# Substitutions in a minibinder against a clostridial MalK-like OB fold protein

The target is a MalK-like OB fold domain-containing protein from Clostridia, possibly one domain of it.

Target sequence: MAGFIGSPQMNFFDGELEKKDGKYQLKVGEATVVLGGKAQELLAGKGVGERKVTVGIRPEHIAFAAAPGTDTVSSKVDVSEMMGSEVYLHVNAVGRDVVLRIPTTDLPAEHRAGIPYGTEINFAFRPELIHLFDPETEKNLMY

Starting binder sequence: QKYKNFSEGEVQRMWNLFKKYFPMYAPQFKNKEDFIEMFERRFGKYVEEFKRYLRMSREEFERKFREFWGGFFRHHQ

Predicted starting complex, target first:
Amino acid sequence: MAGFIGSPQMNFFDGELEKKDGKYQLKVGEATVVLGGKAQELLAGKGVGERKVTVGIRPEHIAFAAAPGTDTVSSKVDVSEMMGSEVYLHVNAVGRDVVLRIPTTDLPAEHRAGIPYGTEINFAFRPELIHLFDPETEKNLMY
Amino acid sequence: QKYKNFSEGEVQRMWNLFKKYFPMYAPQFKNKEDFIEMFERRFGKYVEEFKRYLRMSREEFERKFREFWGGFFRHHQ
């Protein structure tokens, strides 16, 4: 029970790092995310090849997506915590429990007082805020 | 049986308590079926513990129920 209080500091996903047309991109679930410019520079500088990765992203760095796209993950809402200016969304996505912390105003008006259990929503990763780790050693692949 | 881990009476009791003590969250669940489905999927490791709680007195179960869900929702003071 003691560890139940509070949202996680970071969500973790299994992912695949790929190179396409000279750019690094990340596959997580059904999403394909072209990484931000800083990550492109750091990975290229270290000569990182295509590989399996652990993807980390903080709850506040995941964005609500109004519609599905190539860079979105679909999810089902378990429960939402309405905290005034922010909402903590506890969702099931890619077989995992995931937490999003988003501004209340990012939600459609009909959802700002809570999202019903089982509602499907989409989210996207802010590409400049993704962390990549070696799945075995847990070392950061960009730094 | 109608529910995977609990009797219908037990599910109804838990749902009634959830509505009573967490009314700001309860509307997110259409009915007791949605509530218990969420509990079993997300909090499945606590199912056996709640079965034990359900054998306690009504007052003790209610207190344990409130402690569990109160901890999850992190009520502000």

Every structure here, and every gain, loss or tie, comes from computation rather than measurement.

## Round 1: R42E

R42E, in the binder's second helix, is expected to hurt. It reverses a charge, but neither the starting design nor the variant docks reliably in the model, so no contact can be blamed. The starting design stays.

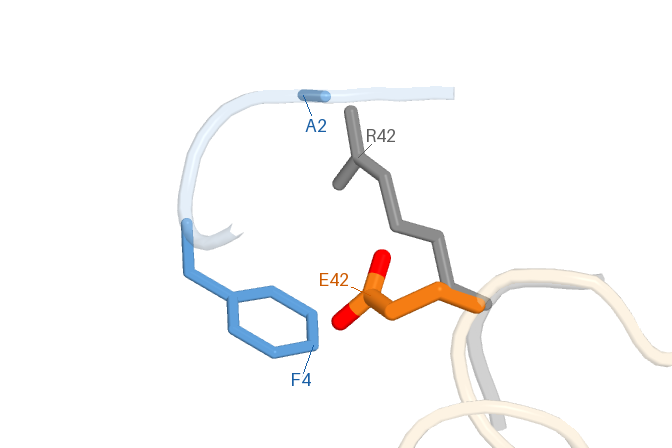
R42E with target A2 and F4, showing the old side chain in gray, the new one in orange and the target's residues in blue. Only one of the repeated predictions is pictured each time, with dashes for its possible hydrogen bonds; the description keeps to bonds found in a majority of the models.

## Round 2: D34E/F72A

The modelled interaction gets weaker with D34E/F72A. The pair lengthens an acidic side chain in helix 2 and removes an aromatic ring from helix 3. With the binder's placement still uncertain, the contacts explain nothing, and both substitutions are dropped.

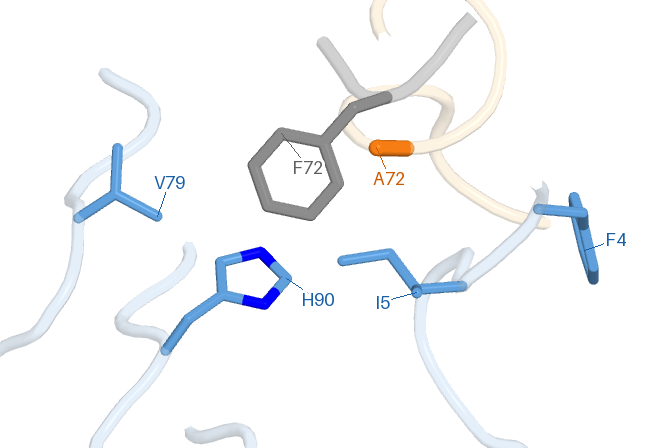
F72A with target F4, I5, V79 and H90.

## Round 3: M38F

M38F is computed to be unfavorable. Replacing a flexible methionine in helix 2 with a rigid ring does not give the starting design a dependable binding mode, and the variant is set aside.

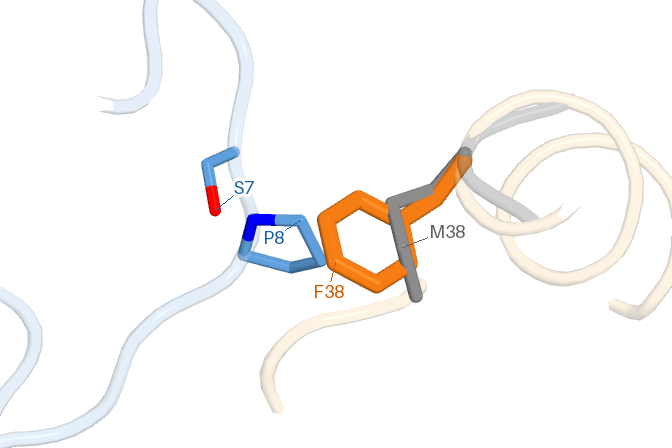
M38F with target S7 and P8.

## Round 4: F68D/F73K

F68D/F73K is expected to make little difference. Two phenylalanines, one in helix 3 and one in the loop after it, become charged. A tie between two poorly docked designs says little about what either position tolerates, and the starting design is retained.

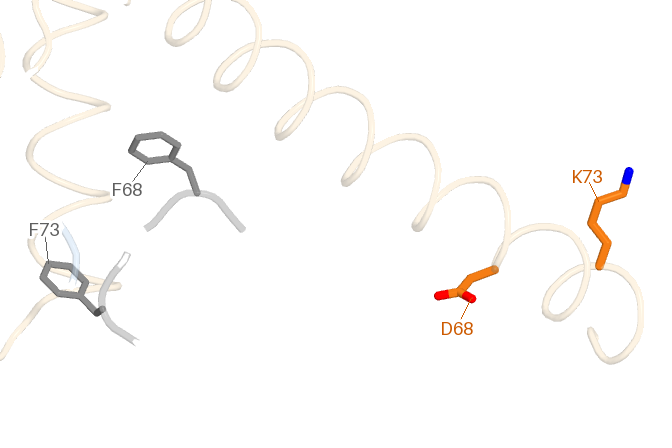
F68D/F73K, with no target residue close enough to be drawn.

## Round 5: R41E/F68V

R41E/F68V is inferior by the score. It flips a charge in helix 2 and shrinks a hydrophobic side chain in helix 3. No trustworthy complex emerges to show which matters, and neither is kept.

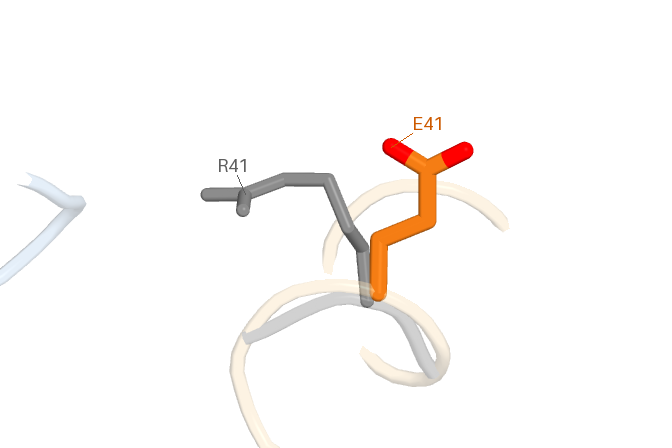
R41E, with no target residue within drawing range.

## Round 6: E37R

The E37R variant is expected to be a weaker binder than the start. This charge reversal in helix 2 also leaves the docking unresolved, so the cause is unclear. The binder keeps E37.

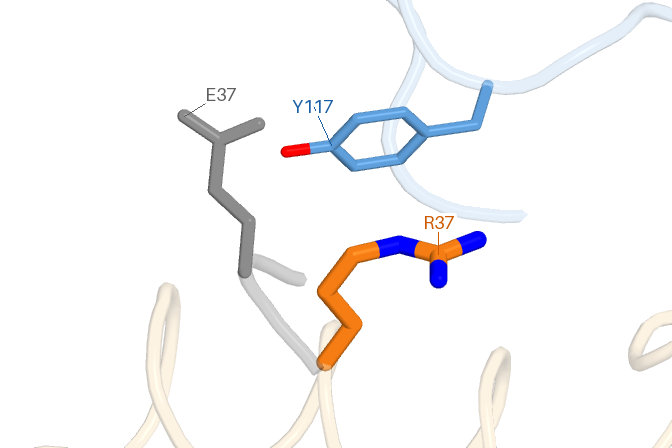
E37R with target Y117.

## Round 7: F73Y

F73Y is expected to hurt. It only adds a hydroxyl to a ring in the binder's C-terminal loop, and there are no reliable contacts to account for the loss. The starting sequence is still the best design so far.

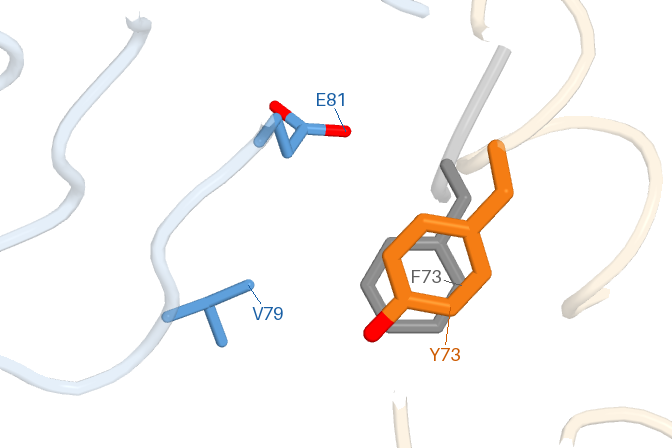
F73Y with target V79 and E81.

## Round 8: M38F/R74I

With M38F/R74I, the modelled interaction gets much stronger, and both substitutions are carried forward. The binder now takes up a well-defined position. Its F38, in helix 2, rests against target D78 and Y117. Its I74, in the C-terminal loop, lies against target S7, E81, Y88 and H90, and hydrogen-bonds to E81 through its backbone.

A compact hydrophobic side chain plausibly suits the rings of Y88 and H90 better than a long, charged arginine. Since M38F alone was unfavorable in round 3, R74I appears to be needed for the gain, though F38 may contribute once I74 is present.

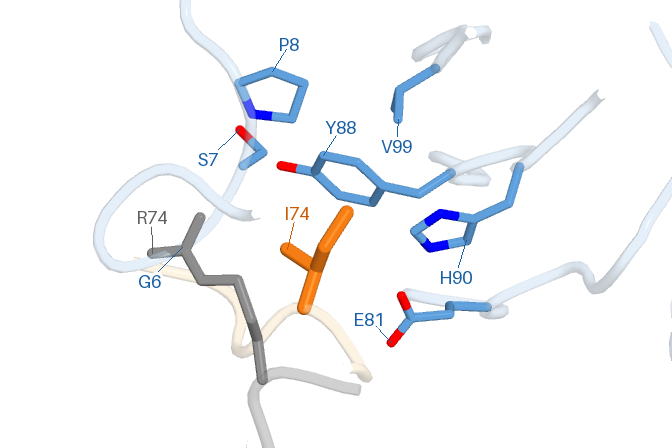
R74I with target residues including S7, E81, Y88, H90 and V99.

## Round 9: Y25T/F73A

Y25T/F73A is computed to be strongly unfavorable and is discarded. In the best design so far, the binder's loop residues Y25 and F73 both lean on target V79 and E81, and Y25 also hydrogen-bonds to E81. With both rings gone, the model can no longer place the binder reliably. Uncovering the hydrophobic V79 is a possible cause, but the two substitutions cannot be judged separately.

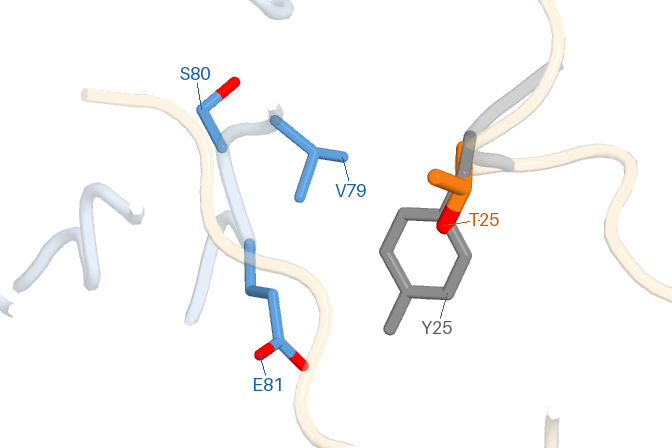
Y25T with target V79, S80 and E81.

## Round 10: R42M

R42M is expected to hurt badly, so the arginine stays. From helix 2, the binder's R42 lies against target D97 and forms a salt bridge with it. Methionine offers a long side chain without the charge, and the defined binding mode disappears. That suggests the charge pairing matters more than simply filling the space.

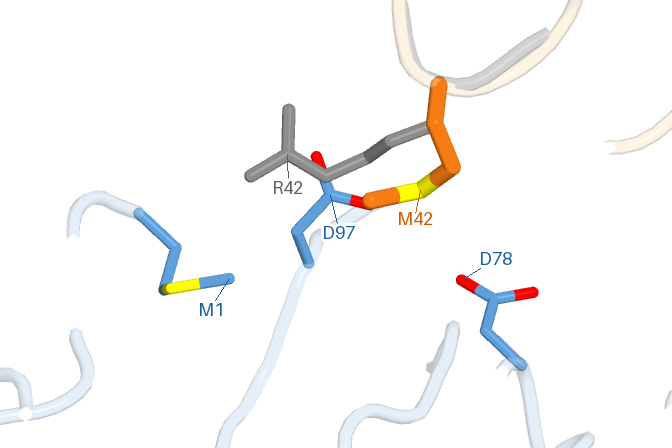
R42M with target M1, D78 and D97.

## Round 11: Y25E

The Y25E variant is expected to be a much stronger binder and becomes the best design so far. The local contacts do not explain this. The binder's E25 still touches target V79, but it gives up the tyrosine's packing and hydrogen bond with E81 and puts a negative charge near that glutamate.

The benefit may come from adjustments elsewhere. Binder Q28 now meets target S80, F29 meets V79, and H75 gains a backbone hydrogen bond to E81, although I74 stops packing against E81. Removing the bulky ring may let both binder loops settle more closely onto this strand.

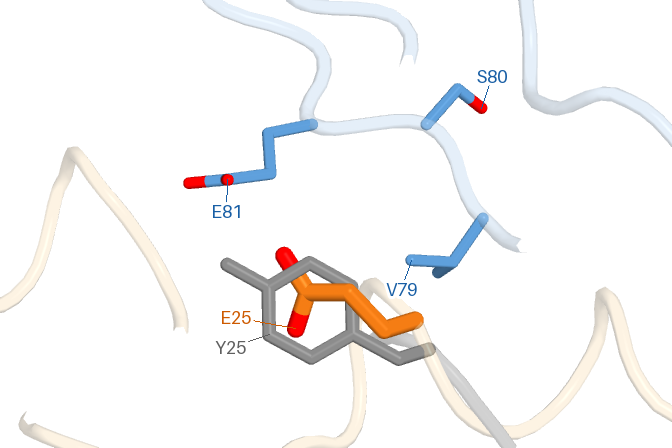
Y25E with target V79, S80 and E81.

## Round 12: F29M/R58E

F29M/R58E is superior by the score, and both substitutions are kept. In the binder's loop, F29 touched target V79 and Y117, whereas M29 touches only Y117. Position 58, in helix 3, has no lasting contact with the target as either arginine or glutamate.

A flexible methionine might fit more comfortably beside Y117, or the charge reversal might act indirectly. The contacts show no obvious gain, and neither substitution can take the credit alone.

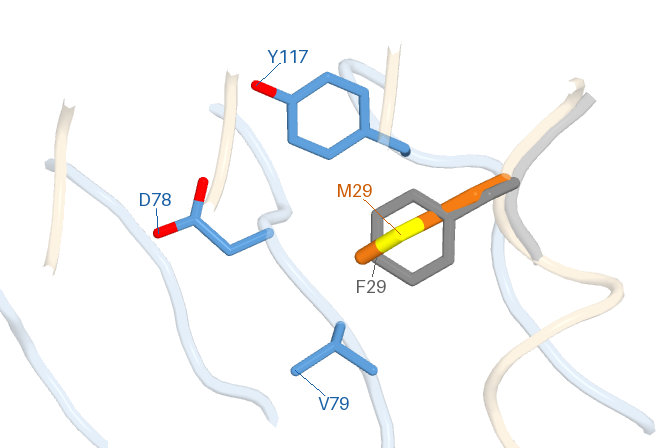
F29M with target D78, V79 and Y117.

## Round 13: I74R

The modelled interaction gets weaker with I74R, which restores the binder's original residue. I74 sits against target Y88 and H90 and makes a backbone hydrogen bond to E81. Arginine loses all of this and only grazes E81, while binder M29 also loses contact with target Y117.

An arginine near a glutamate may look attractive, but no salt bridge forms. This single substitution supports the idea that the site prefers hydrophobic packing, and I74 stays.

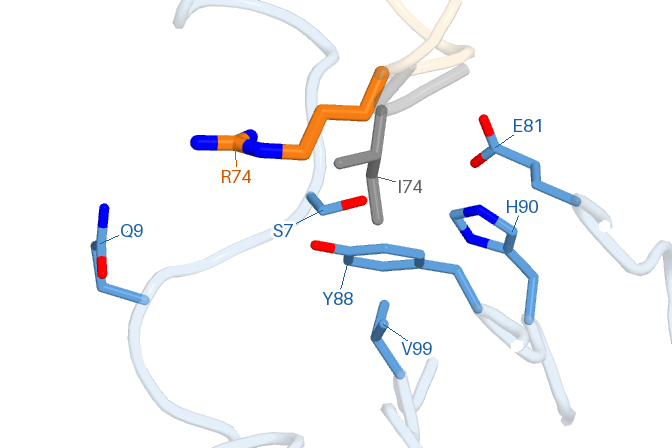
I74R with target residues including E81, Y88, H90 and V99.

## Round 14: E37S/I74L

E37S/I74L is computed to be roughly neutral and is not adopted. The binder's L74 reproduces the isoleucine's contacts with target Y88 and H90, along with the backbone hydrogen bond to E81. In helix 2, E37 had packed against target Y117 and hydrogen-bonded to it, while the shorter serine hardly reaches it.

Meanwhile, binder R41 gains contact with target N92 and a salt bridge with D97, which may offset that loss. Leucine looks like a workable alternative at 74, though it is only tested in this pair.

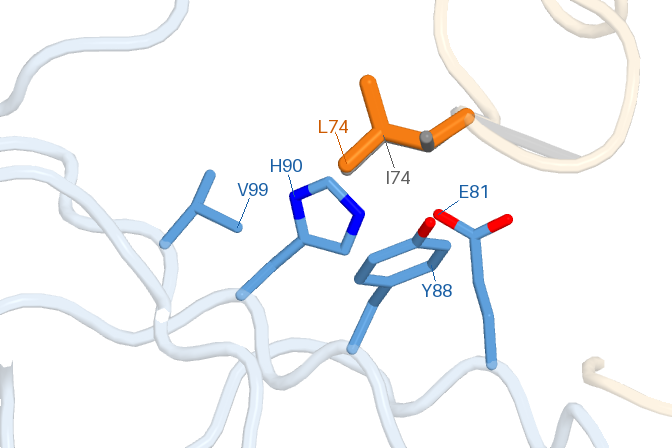
I74L with target E81, Y88, H90 and V99.

## Round 15: F38H/F73Y

F38H/F73Y is expected to hurt severely, and both phenylalanines are retained. Binder F38 had rested on target D78 and Y117, with a backbone hydrogen bond to Y117, while F73 covered V79 and E81. The variant has no dependable docking position.

Both replacements keep a ring but make it more polar, which may be costly where it is buried against the target. F73Y was also unfavorable alone, but in a poorly docked design, so that does not settle which is responsible here.

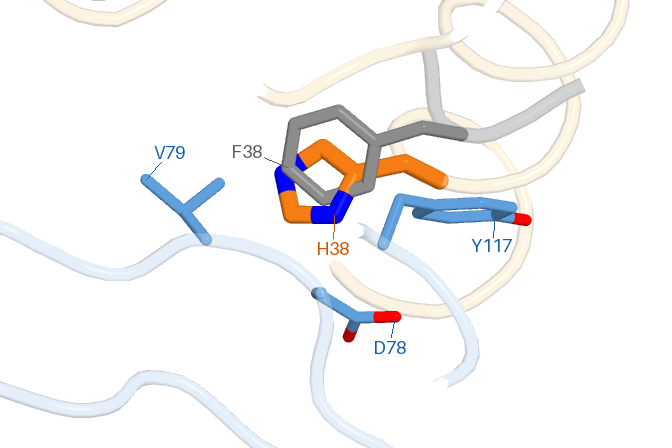
F38H with target D78, V79 and Y117.

## Round 16: R42T

R42T is far inferior by the score and is rejected. Threonine has neither the reach nor the charge for the salt bridge that binder R42 makes with target D97, and the binder's placement again becomes uncertain. Methionine, threonine and, in the starting design, glutamate all fare worse than arginine, consistent with a need for positive charge here.

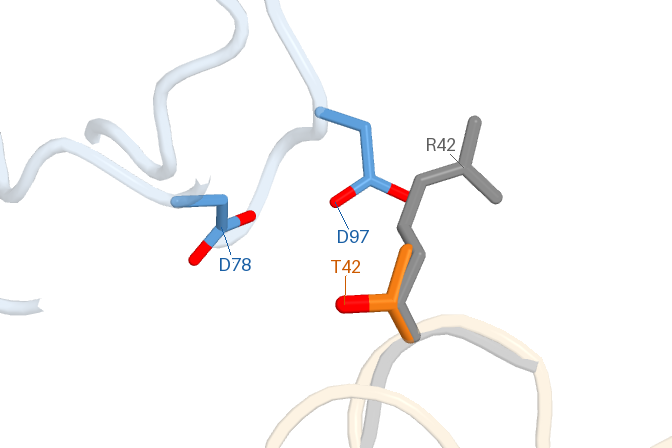
R42T with target D78 and D97.

## Round 17: Q28E/E37D

The modelled interaction gets much weaker with Q28E/E37D, so neither is carried forward. In the binder's loop, E28 preserves the glutamine's packing on target S80, G114 and I115, its hydrogen bonds to S80 and its backbone pairing with Y117. It even adds a hydrogen bond to the I115 backbone. D37 still hydrogen-bonds to Y117 but no longer packs against it.

The binder also shifts, and its F72 comes away from target V79. The lost packing, or the cost of burying a charge at 28, could be responsible. Either way, an added hydrogen bond does not guarantee a better design.

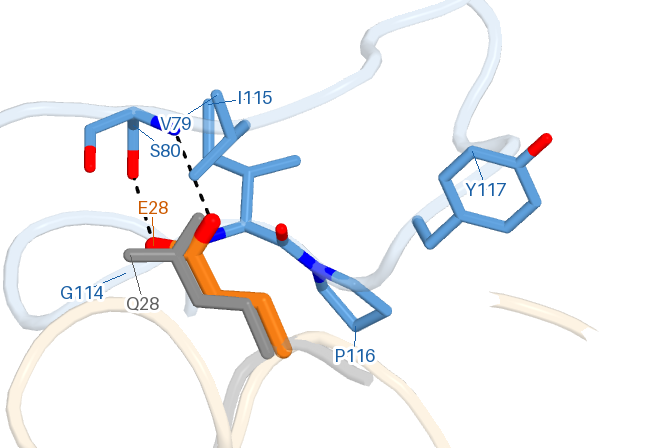
Q28E with target residues including S80, G114, I115 and Y117.

## Round 18: E25R/F38W

The E25R/F38W variant is expected to be a far weaker binder and is discarded. Binder E25 had touched target V79 close to the like-charged E81, and F38 had fitted against D78 and Y117. After the change, no reliable complex is predicted.

Arginine could in principle pair with E81, but both replacements are larger and may crowd the interface. Because they come together, this does not show that position 25 must be acidic.

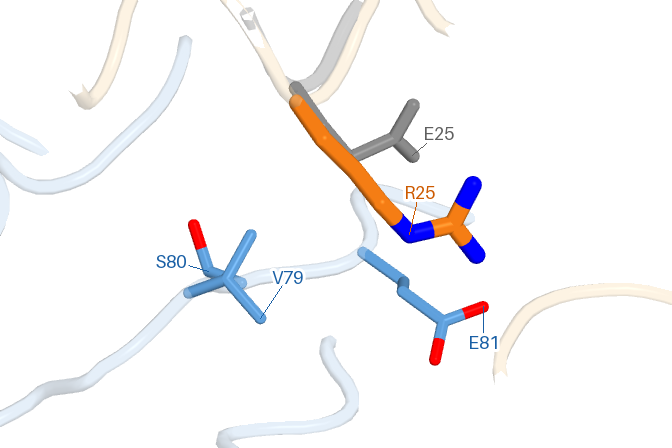
E25R with target V79, S80 and E81.

## The final design and what this target wants

The best design overall comes from round 12 and carries Y25E/F29M/M38F/R58E/R74I. It is predicted to bind far better than the start, with a confidently modelled interface.

Final binder sequence: QKYKNFSEGEVQRMWNLFKKYFPMEAPQMKNKEDFIEFFERRFGKYVEEFKRYLRMSEEEFERKFREFWGGFFIHHQ

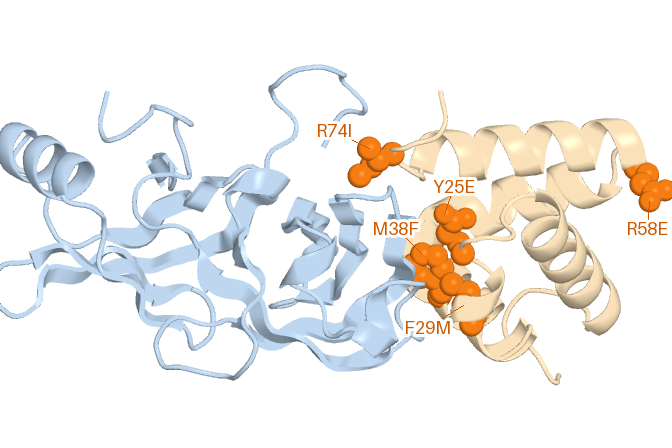
The final complex, with the target in pale blue, the binder in pale orange and side chains that differ from the start as orange spheres.

The predictions favor a binder that covers the target's strand from D78 to E81 and reaches Y88 and H90, D97, and the loop around Y117. The clearest preferences are arginine at binder position 42, paired with D97, and a branched hydrophobic residue at 74, against Y88 and H90. Isoleucine is the best supported there, with leucine a plausible alternative.

Along the strand, binder F72 and F73 cover V79, I74 and H75 make backbone hydrogen bonds to E81, and R41 forms a salt bridge with D78. Glutamate is favored over tyrosine at 25, despite the nearby E81. Target Y117 is surrounded by binder Q28, M29, D34, E37, F38 and R41, with Q28 also hydrogen-bonding to S80. Evidence from paired substitutions supports keeping the neutral glutamine at 28 and phenylalanines at 38 and 73.

The predictions argue against removing the positive charge at 42 or returning arginine to 74. They also disfavor, as pairs, trimming 25 and 73, making the rings at 38 and 73 more polar, enlarging 25 and 38, and charging 28 while shortening 37.